The target is a LysM domain-containing protein from the Bacteroidota/Chlorobiota group.

Target sequence: MIPLFLILKLYKQHSIICYIWIKLINNLKSNLVMVKAKYQSVLDLGQKLNIQDGDVSEENGTLKIKGVANTQYEKNLLWDEIKEIGGDNPSDIMADIKVADTSLYHKHTVKGGESLSKIAKHYYGDPMKYTAIFEANKNILKNPDVIHPDQELIIPNL

Starting minibinder sequence: NRRRRGDRDEDPEEQEERQRRQNRIAEAIAEYIQKSKPNPEQAAAILQQLQDLQKNGLITNAQYVMLVTMLLAILAAQ

Here is the predicted structure of the unmutated complex.
């Protein structure tokens, strides 16, 4: 016959363990949702960019994101958004973003009113680098001063 | 690096982008609070996080007040 005090001791210990687990689960659940909410615009951007093999999780109040961006430019867009939210060295997010196509920096569809120098300023921060774009697209560009809307240009890695 | 929320005159595009980001954060938190119906311990943790977000300019003061008010109303209804 098991003594009553032993039964009560086991029940009491089990109840304390359950209480501790419930508190831990509630804290993890709360922290996960809040850090995800903080970085929700990063997740929205990743969805807009069609990031492949995406995974979003949380560990110890840190948001962990994984995925494959199509180009280095799109990876940079995601990191720019992360830094706008969390600063230069955020401690509450870890991002492991790979690049699927490293043969180019990006593909650009020409919009009305653009020039190669404006496009170079956008992607490289330097309008003088338009020559790299021209050289990469000589199969469709005859003159660096003449581009047309809807042309698809390769933006090379520099 | 570029972490300068509201510490310089922004052009209209930068201001709109920052405001869109703030609105998205506030919306996501409001949705969480309403769905989870937090208890007092969870609410204390949420309040601290809301204060940090407002302090860092990730939500506006008006959004902070609205979210705190919502949280307190949910606690009172339980």
């Amino acid at each position: 016959m098991i003594p009553l005090f032993l039964i009560l001791k086991l029940y009491k210990q089990h109840s304390i363990i359950c209480y501790i687990w419930i508190k831990l689960i509630n804290n993890l659940k709360s922290n996960l949702v809040m850090v995800k909410a903080k970085y929700q615009s990063v997740l929205d951007l990743g969805q807009k960019l069609n990031i492949q093999d995406g995974d979003v999780s949380e560990e110890n109040g840190t948001l962990k994101i994984k995925g494959v961006a199509n180009t280095q430019y799109e990876k940079n867009l995601l990191w720019d958004e992360i830094k706008e939210i969390g600063g230069d060295n955020p401690s509450d997010i870890m991002a492991d973003i790979k690049v699927a196509d490293t043969s180019l920096y990006h593909k650009h569809t020409v919009k009305g009113g653009e020039s190669l120098s404006k496009i170079a300023k956008h992607y490289y921060g330097d309008p003088m680098k338009y020559t790299a774009i021209f050289e990469a697209n000589k199969n469709i560009l005859k003159n660096p001063d003449v581009i047309h809307p809807d042309q698809e240009l390769i933006i090379p890695n520099l | 690096n570029r972490r300068r929320r509201g510490d310089r005159d922004e052009d209209p595009e930068e201001q709109e982008e920052r405001q869109r980001r703030q609105n998205r954060i506030a919306e996501a938190i409001a949705e969480y609070i309403q769905k989870s119906k937090p208890n007092p311990e969870q609410a204390a943790a949420i309040l601290q996080q809301l204060q940090d977000l407002q302090k860092n300019g990730l939500i506006t003061n008006a959004q902070y007040v609205m979210l705190v008010t919502m949280l307190l109303a949910i606690l009172a209804a339980q």

All structures and binding outcomes here are computational predictions, and none has been measured.

## Candidate 1: R20Y + Q42E

In the starting binder, R20 on helix 1 has no lasting contact with the target, while Q42 on helix 2 rests against target N26. Incorporating R20Y + Q42E is predicted to boost affinity. Y20 lies against target D44 and hydrogen-bonds to it, whereas E42 only grazes target N26 and S30. A tyrosine hydroxyl is a good partner for a carboxylate, which may explain the gain, although neither swap is tested alone. Both carry forward into the running best.

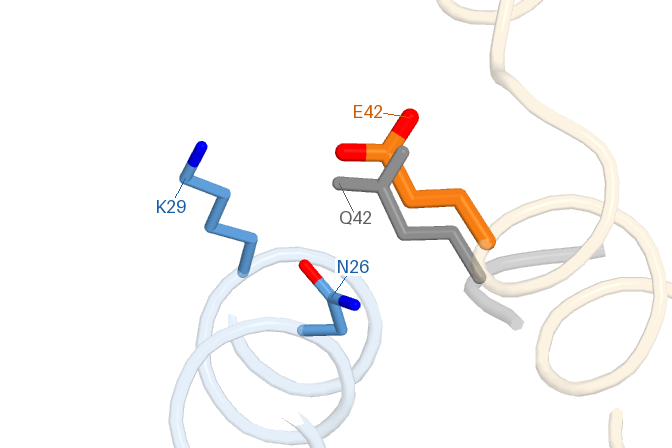
Q42E near target N26 and K29, with the old side chain gray, the new one orange and target residues blue. Dashes in these pictures mark polar contacts in a single prediction; a bond that most other predictions lack is treated as absent in the text.

## Candidate 2: Y20R + R24H

Both binder positions face target D44: Y20 hydrogen-bonds to it, and R24 forms a salt bridge with it while touching target Q40. Given Y20R + R24H, the variant is expected to fall far short of the running best in binding. It cannot be placed reliably on the target. Histidine is shorter than arginine and mostly uncharged, so the pair plausibly gives up the salt bridge along with the tyrosine's hydrogen bond.

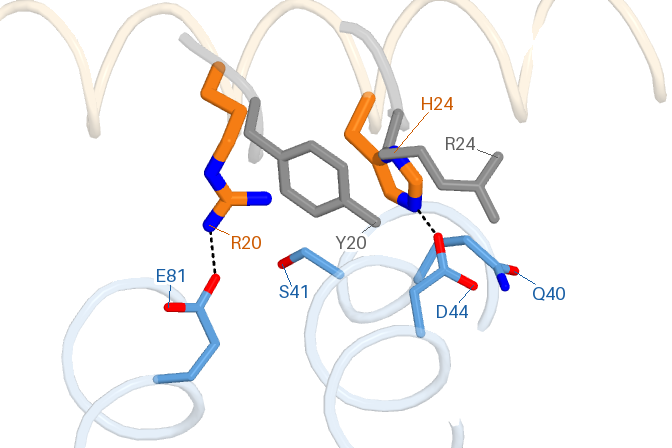
Y20R + R24H beside target Q40, S41, D44 and E81.

## Candidate 3: Q49Y

Binder Q49, on helix 2, lies against target M34. In mutant Q49Y, predicted target binding is diminished. The tyrosine keeps that contact and adds a hydrogen bond to the M34 backbone, and binder Y32 now reaches M34 too. These contacts do not explain the loss, and the swap is set aside.

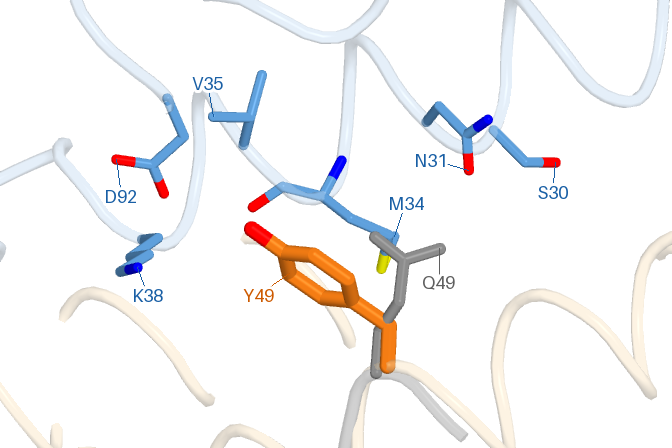
Q49Y among target N31, M34, V35 and K38.

## Candidate 4: I25F + L58M

Binder I25 on helix 1 sits against target A37 and K38, and binder L58, in a loop, meets target K38 and I85. For the binder carrying I25F + L58M, computed association is strongly disfavored relative to the running best. No dependable model of the complex emerges. Both old side chains flank K38, so a bulky ring and a longer, flexible methionine may disturb a close fit there.

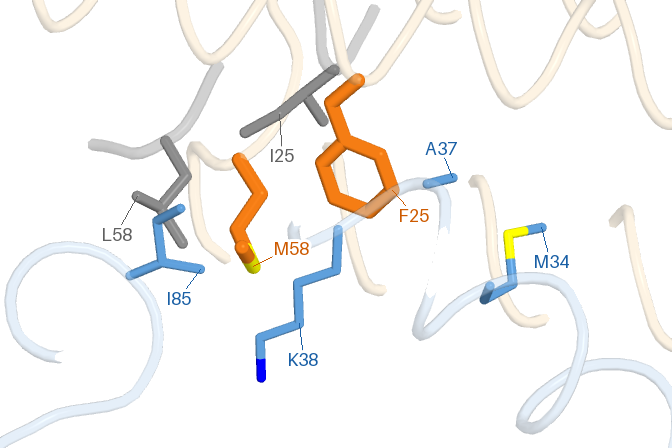
I25F + L58M with target M34, A37, K38 and I85.

## Candidate 5: R5G + L53Q

R5, in the binder's N-terminal loop, has no stable partner in the running best, while L53 on helix 2 leans on target K38. The R5G + L53Q variant looks, in prediction, like a much worse binder. G5 makes no lasting contact, and Q53 only brushes target M34 and K38. A polar amide probably covers this surface less well than leucine, though glycine could also loosen the loop.

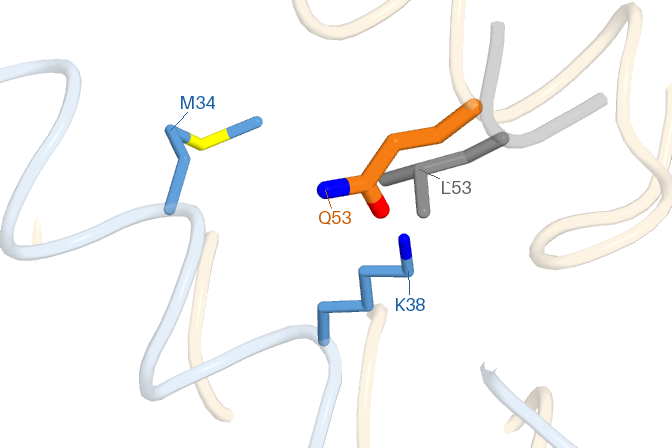
L53Q next to target M34 and K38.

## Candidate 6: R5E + Y20F

This pair reverses the charge of the binder's unengaged R5 and removes the hydroxyl from Y20, which hydrogen-bonds to target D44. Incorporating R5E + Y20F is predicted to reduce affinity sharply. Neither new residue holds a contact with the target. Phenylalanine cannot donate the tyrosine's side-chain hydrogen bond, and glutamate may be unwelcome in a loop near target E84; either could contribute.

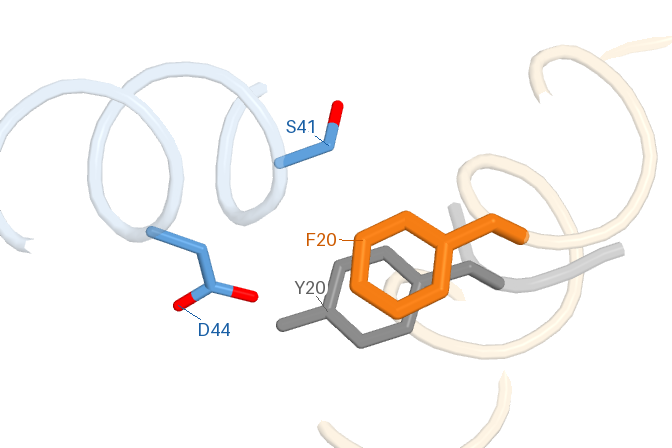
Y20F beside target S41 and D44.

## Candidate 7: R4H + L58W

Two binder loop residues change: R4, which forms a salt bridge with target E84, and L58, which contacts target K38 and I85. Given R4H + L58W, binding is expected to fall well below that of the running best. The variant's position on the target is uncertain. Histidine probably weakens the charge pairing, and tryptophan may be too large for the space leucine fills.

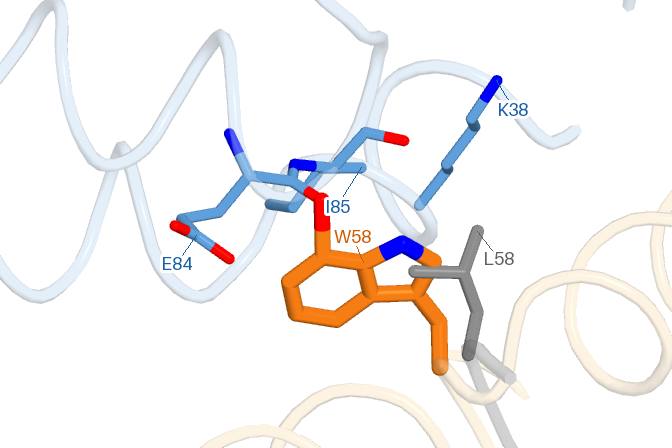
L58W near target K38, E84 and I85.

## Candidate 8: A45V + L53Y

On binder helix 2, A45 just reaches target S30, and L53 rests on target K38. In mutant A45V + L53Y, modelled target binding is enhanced. V45 settles against target N27 and S30, while Y53 spans target M34 and K38 and hydrogen-bonds to the M34 backbone. Binder L50 also gains contact with M34, although binder L58 parts from target I85. The larger side chains appear to fill space along the target helix, and both join the running best.

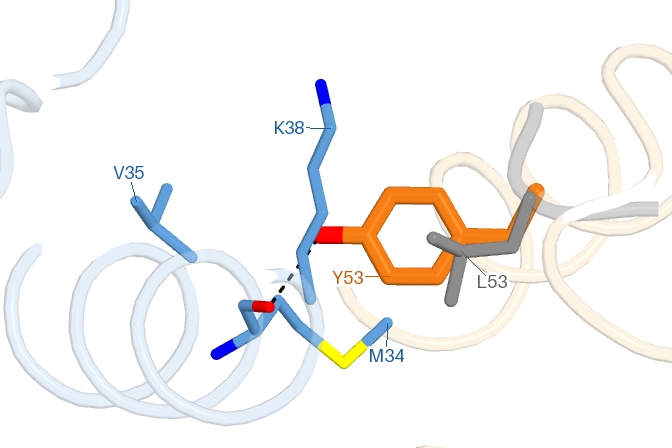
L53Y with target M34, V35 and K38.

## Candidate 9: N39S + Y53I

Binder loop residue N39 skims target N26, and Y53 covers target M34 and K38. For the binder carrying N39S + Y53I, predicted association is heavily disfavored relative to the running best. S39 has no lasting contact, I53 scarcely reaches M34, and binder I25 and I29 both lose target A37. Isoleucine lacks tyrosine's reach and hydroxyl, suggesting that hydrophobicity alone is insufficient at position 53.

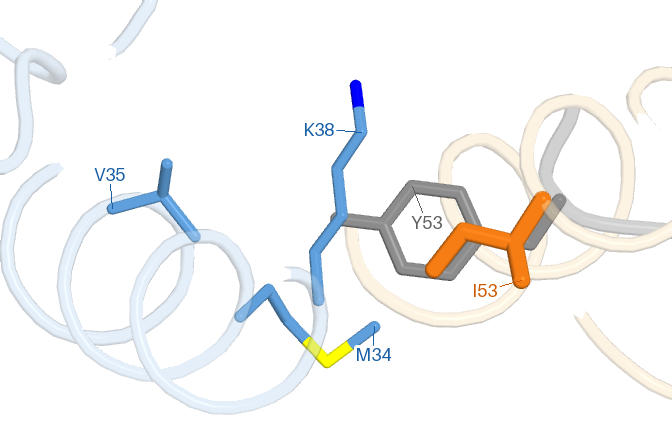
Y53I alongside target M34, V35 and K38.

## Candidate 10: I29F + L58K

Binder I29, on helix 1, nestles against target M34 and A37, while L58 contacts target K38. The I29F + L58K variant looks like a far worse binder than the running best in the calculations, which yield no trustworthy arrangement of the complex. Phenylalanine may crowd the nonpolar patch, and the new lysine may be repelled by K38.

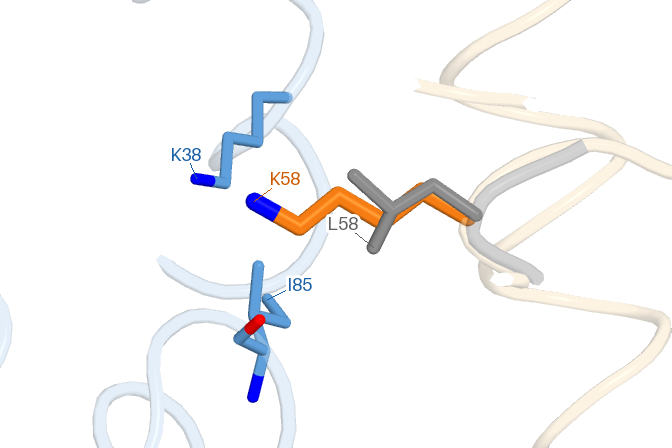
L58K near target K38 and I85, with the variant laid onto the earlier design's pose.

## Candidate 11: Y20L + Y32G

On binder helix 1, Y20 touches target S41 and hydrogen-bonds to target D44, and Y32 lies against target V33. Incorporating Y20L + Y32G is predicted to leave affinity about the same. L20 makes no lasting contact, and G32 hardly meets V33. Elsewhere, binder R21 gains a salt bridge with target E84, binder A28 meets target Q40, and the backbone of binder S36 hydrogen-bonds to target K29. These gains may offset the losses, so neither tyrosine appears indispensable. The running best is unchanged.

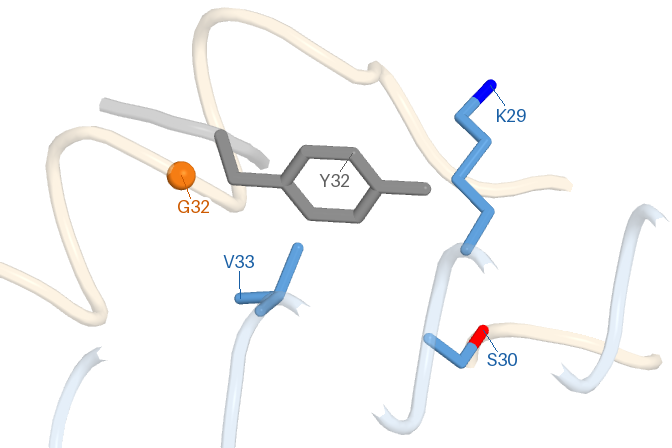
Y32G beside target K29, S30 and V33.

## Candidate 12: R3N + Y53E

Binder loop residue R3 makes glancing contact with target E84, whereas Y53 lies across target M34 and K38. Given R3N + Y53E, the variant is expected to trail the running best in binding by a wide margin. No reliable placement is found. Glutamate might seem a natural partner for K38, but the ring's broad contact probably matters more. Losing the arginine's charge may add to the cost.

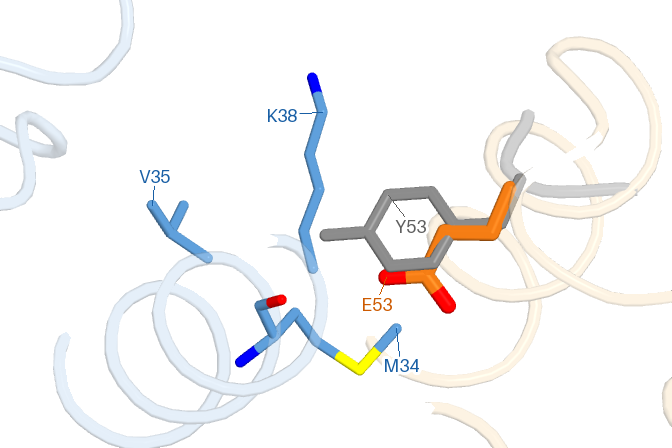
Y53E with target M34, V35 and K38, the variant superimposed on the earlier design's pose.

## Candidate 13: R4K + R21F

Binder R4 now only brushes target E84. R21, on binder helix 1, forms a salt bridge with target E81 and lies along target E84 and I85. In mutant R4K + R21F, predicted target binding is greatly diminished, and the bound geometry is unresolved. R4K preserves its charge, so the likelier cause is placing an uncharged ring beside two glutamates.

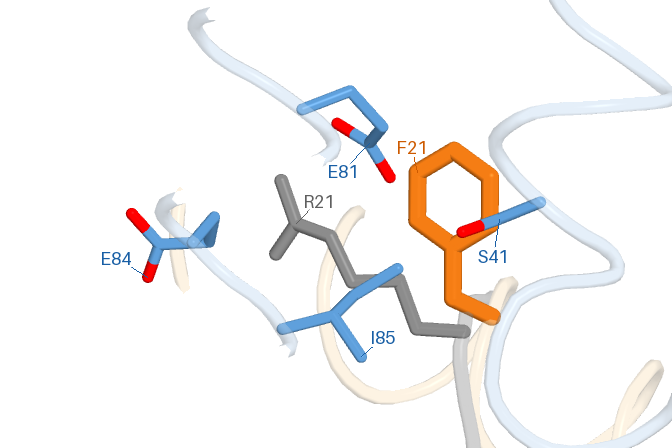
R21F near target E81, E84 and I85, the variant overlaid on the earlier design's pose.

## Candidate 14: R4N + R21A

The same binder arginines, R4 near target E84 and R21 paired with target E81, become smaller, neutral residues. For the binder carrying R4N + R21A, modelled association is strongly disfavored relative to the running best. Again the complex cannot be modelled with confidence. Large and small replacements at position 21 both accompany losses, suggesting a need for arginine's charge and reach, although R4 changes each time too.

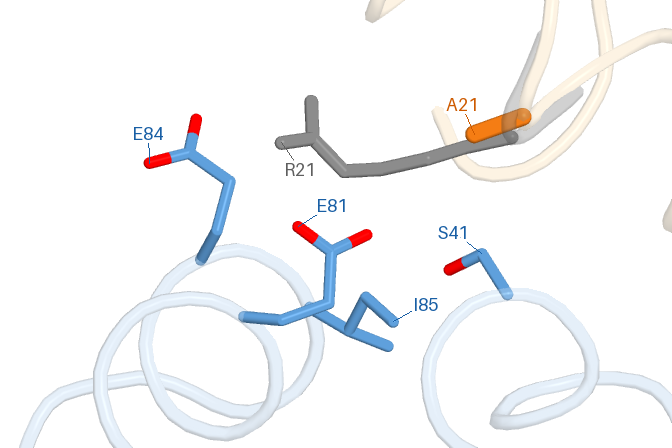
R21A near target E81, E84 and I85, the variant set onto the earlier design's pose.

## Candidate 15: Y20F + L50F

Binder Y20 engages target S41 and D44, and L50 on helix 2 touches target M34. The Y20F + L50F variant looks, as modelled, like a much worse binder than the running best. F20 loses the tyrosine's contacts. F50 still meets M34, but binder I46 no longer does, and binder I29 leaves target A37. Because candidate 11 tolerates losing Y20, the missing hydroxyl may not be the whole explanation; the larger F50 may also unsettle its neighbors.

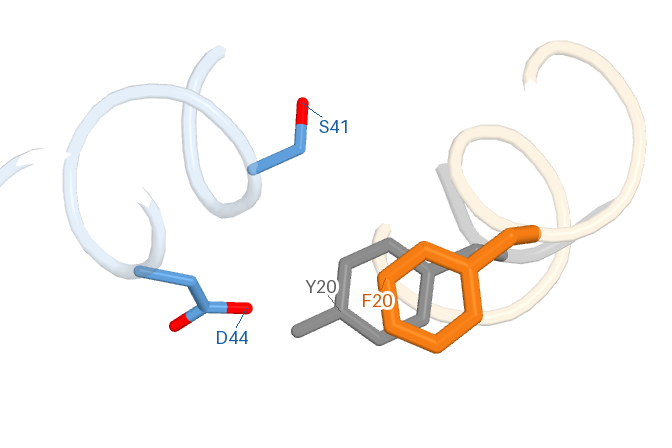
Y20F with target S41 and D44.

## Candidate 16: Q49Y

In the present running best, binder Q49 hydrogen-bonds to target N31 as well as touching target M34. Incorporating Q49Y is predicted to boost affinity. Y49 keeps the hydrogen bond and spreads its ring over target N31, M34 and V35. The same swap is unfavorable in candidate 3, whose sequence differs only in lacking A45V + L53Y. Those swaps may seat helix 2 so that the ring fits better. Q49Y carries forward.

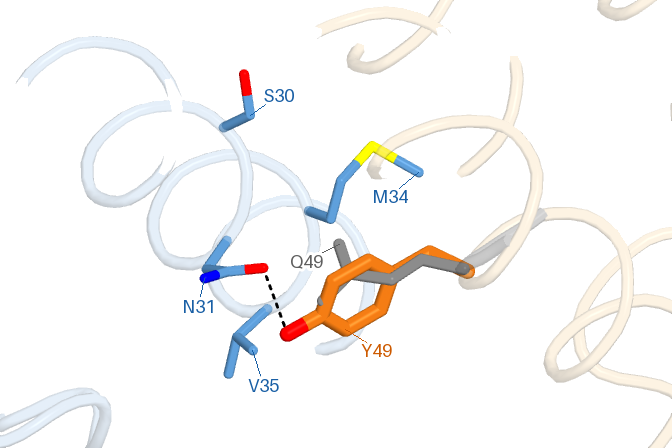
Q49Y among target S30, N31, M34 and V35.

## Candidate 17: R24Y + I25Q

On binder helix 1, R24 touches target Q40 and forms a salt bridge with target D44, while I25 fits against target A37 and K38. Given R24Y + I25Q, the variant is expected to fall far short of the running best in binding. It has no well-defined position on the target. The likely costs are a lost charge pair and a polar amide introduced into a nonpolar contact.

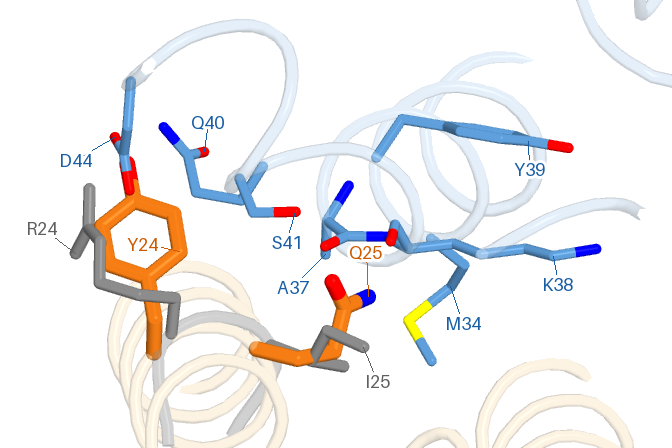
R24Y + I25Q near target A37, K38, Q40 and D44, the variant laid onto the earlier design's pose.

## What the target wants from a binder

The best design overall is candidate 16, which carries R20Y + Q42E + A45V + Q49Y + L53Y. Its interface is modelled with confidence, and it is predicted to bind far better than the start.

Final sequence: NRRRRGDRDEDPEEQEERQYRQNRIAEAIAEYIQKSKPNPEEAAVILQYLQDYQKNGLITNAQYVMLVTMLLAILAAQ

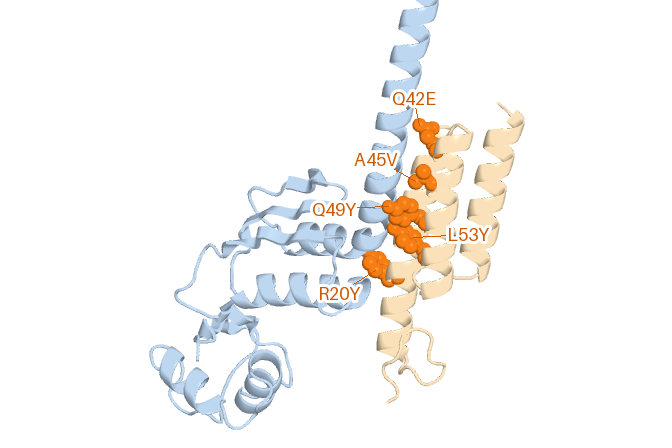
The final complex, with the target pale blue, the binder pale orange and side chains that differ from the start as orange spheres.

The predictions favor a close, largely nonpolar fit around target M34, A37 and K38, supplied by binder I25, I29, I46, L50 and L58. On helix 2 they favor valine at 45 together with tyrosine at 53, which combines broad contact with a hydrogen bond to the target backbone. With those in place, tyrosine at 49 extends the contact over target N31 and V35.

Toward the target's acidic residues, they favor arginine at binder positions 21 and 24, paired with target E81 and D44 respectively. Tyrosine at 20 offers D44 another partner, though it appears replaceable in some settings. At the edges, binder R5 pairs with target E84, and binder E41 with target K23.

Most swaps come in pairs, so individual blame is tentative. The predictions nonetheless argue against removing the charge at binder position 21 or 24, putting aromatic rings at 25, 29, 50 or 58, placing lysine at 58 beside target K38, or using glutamine, glutamate or isoleucine at 53.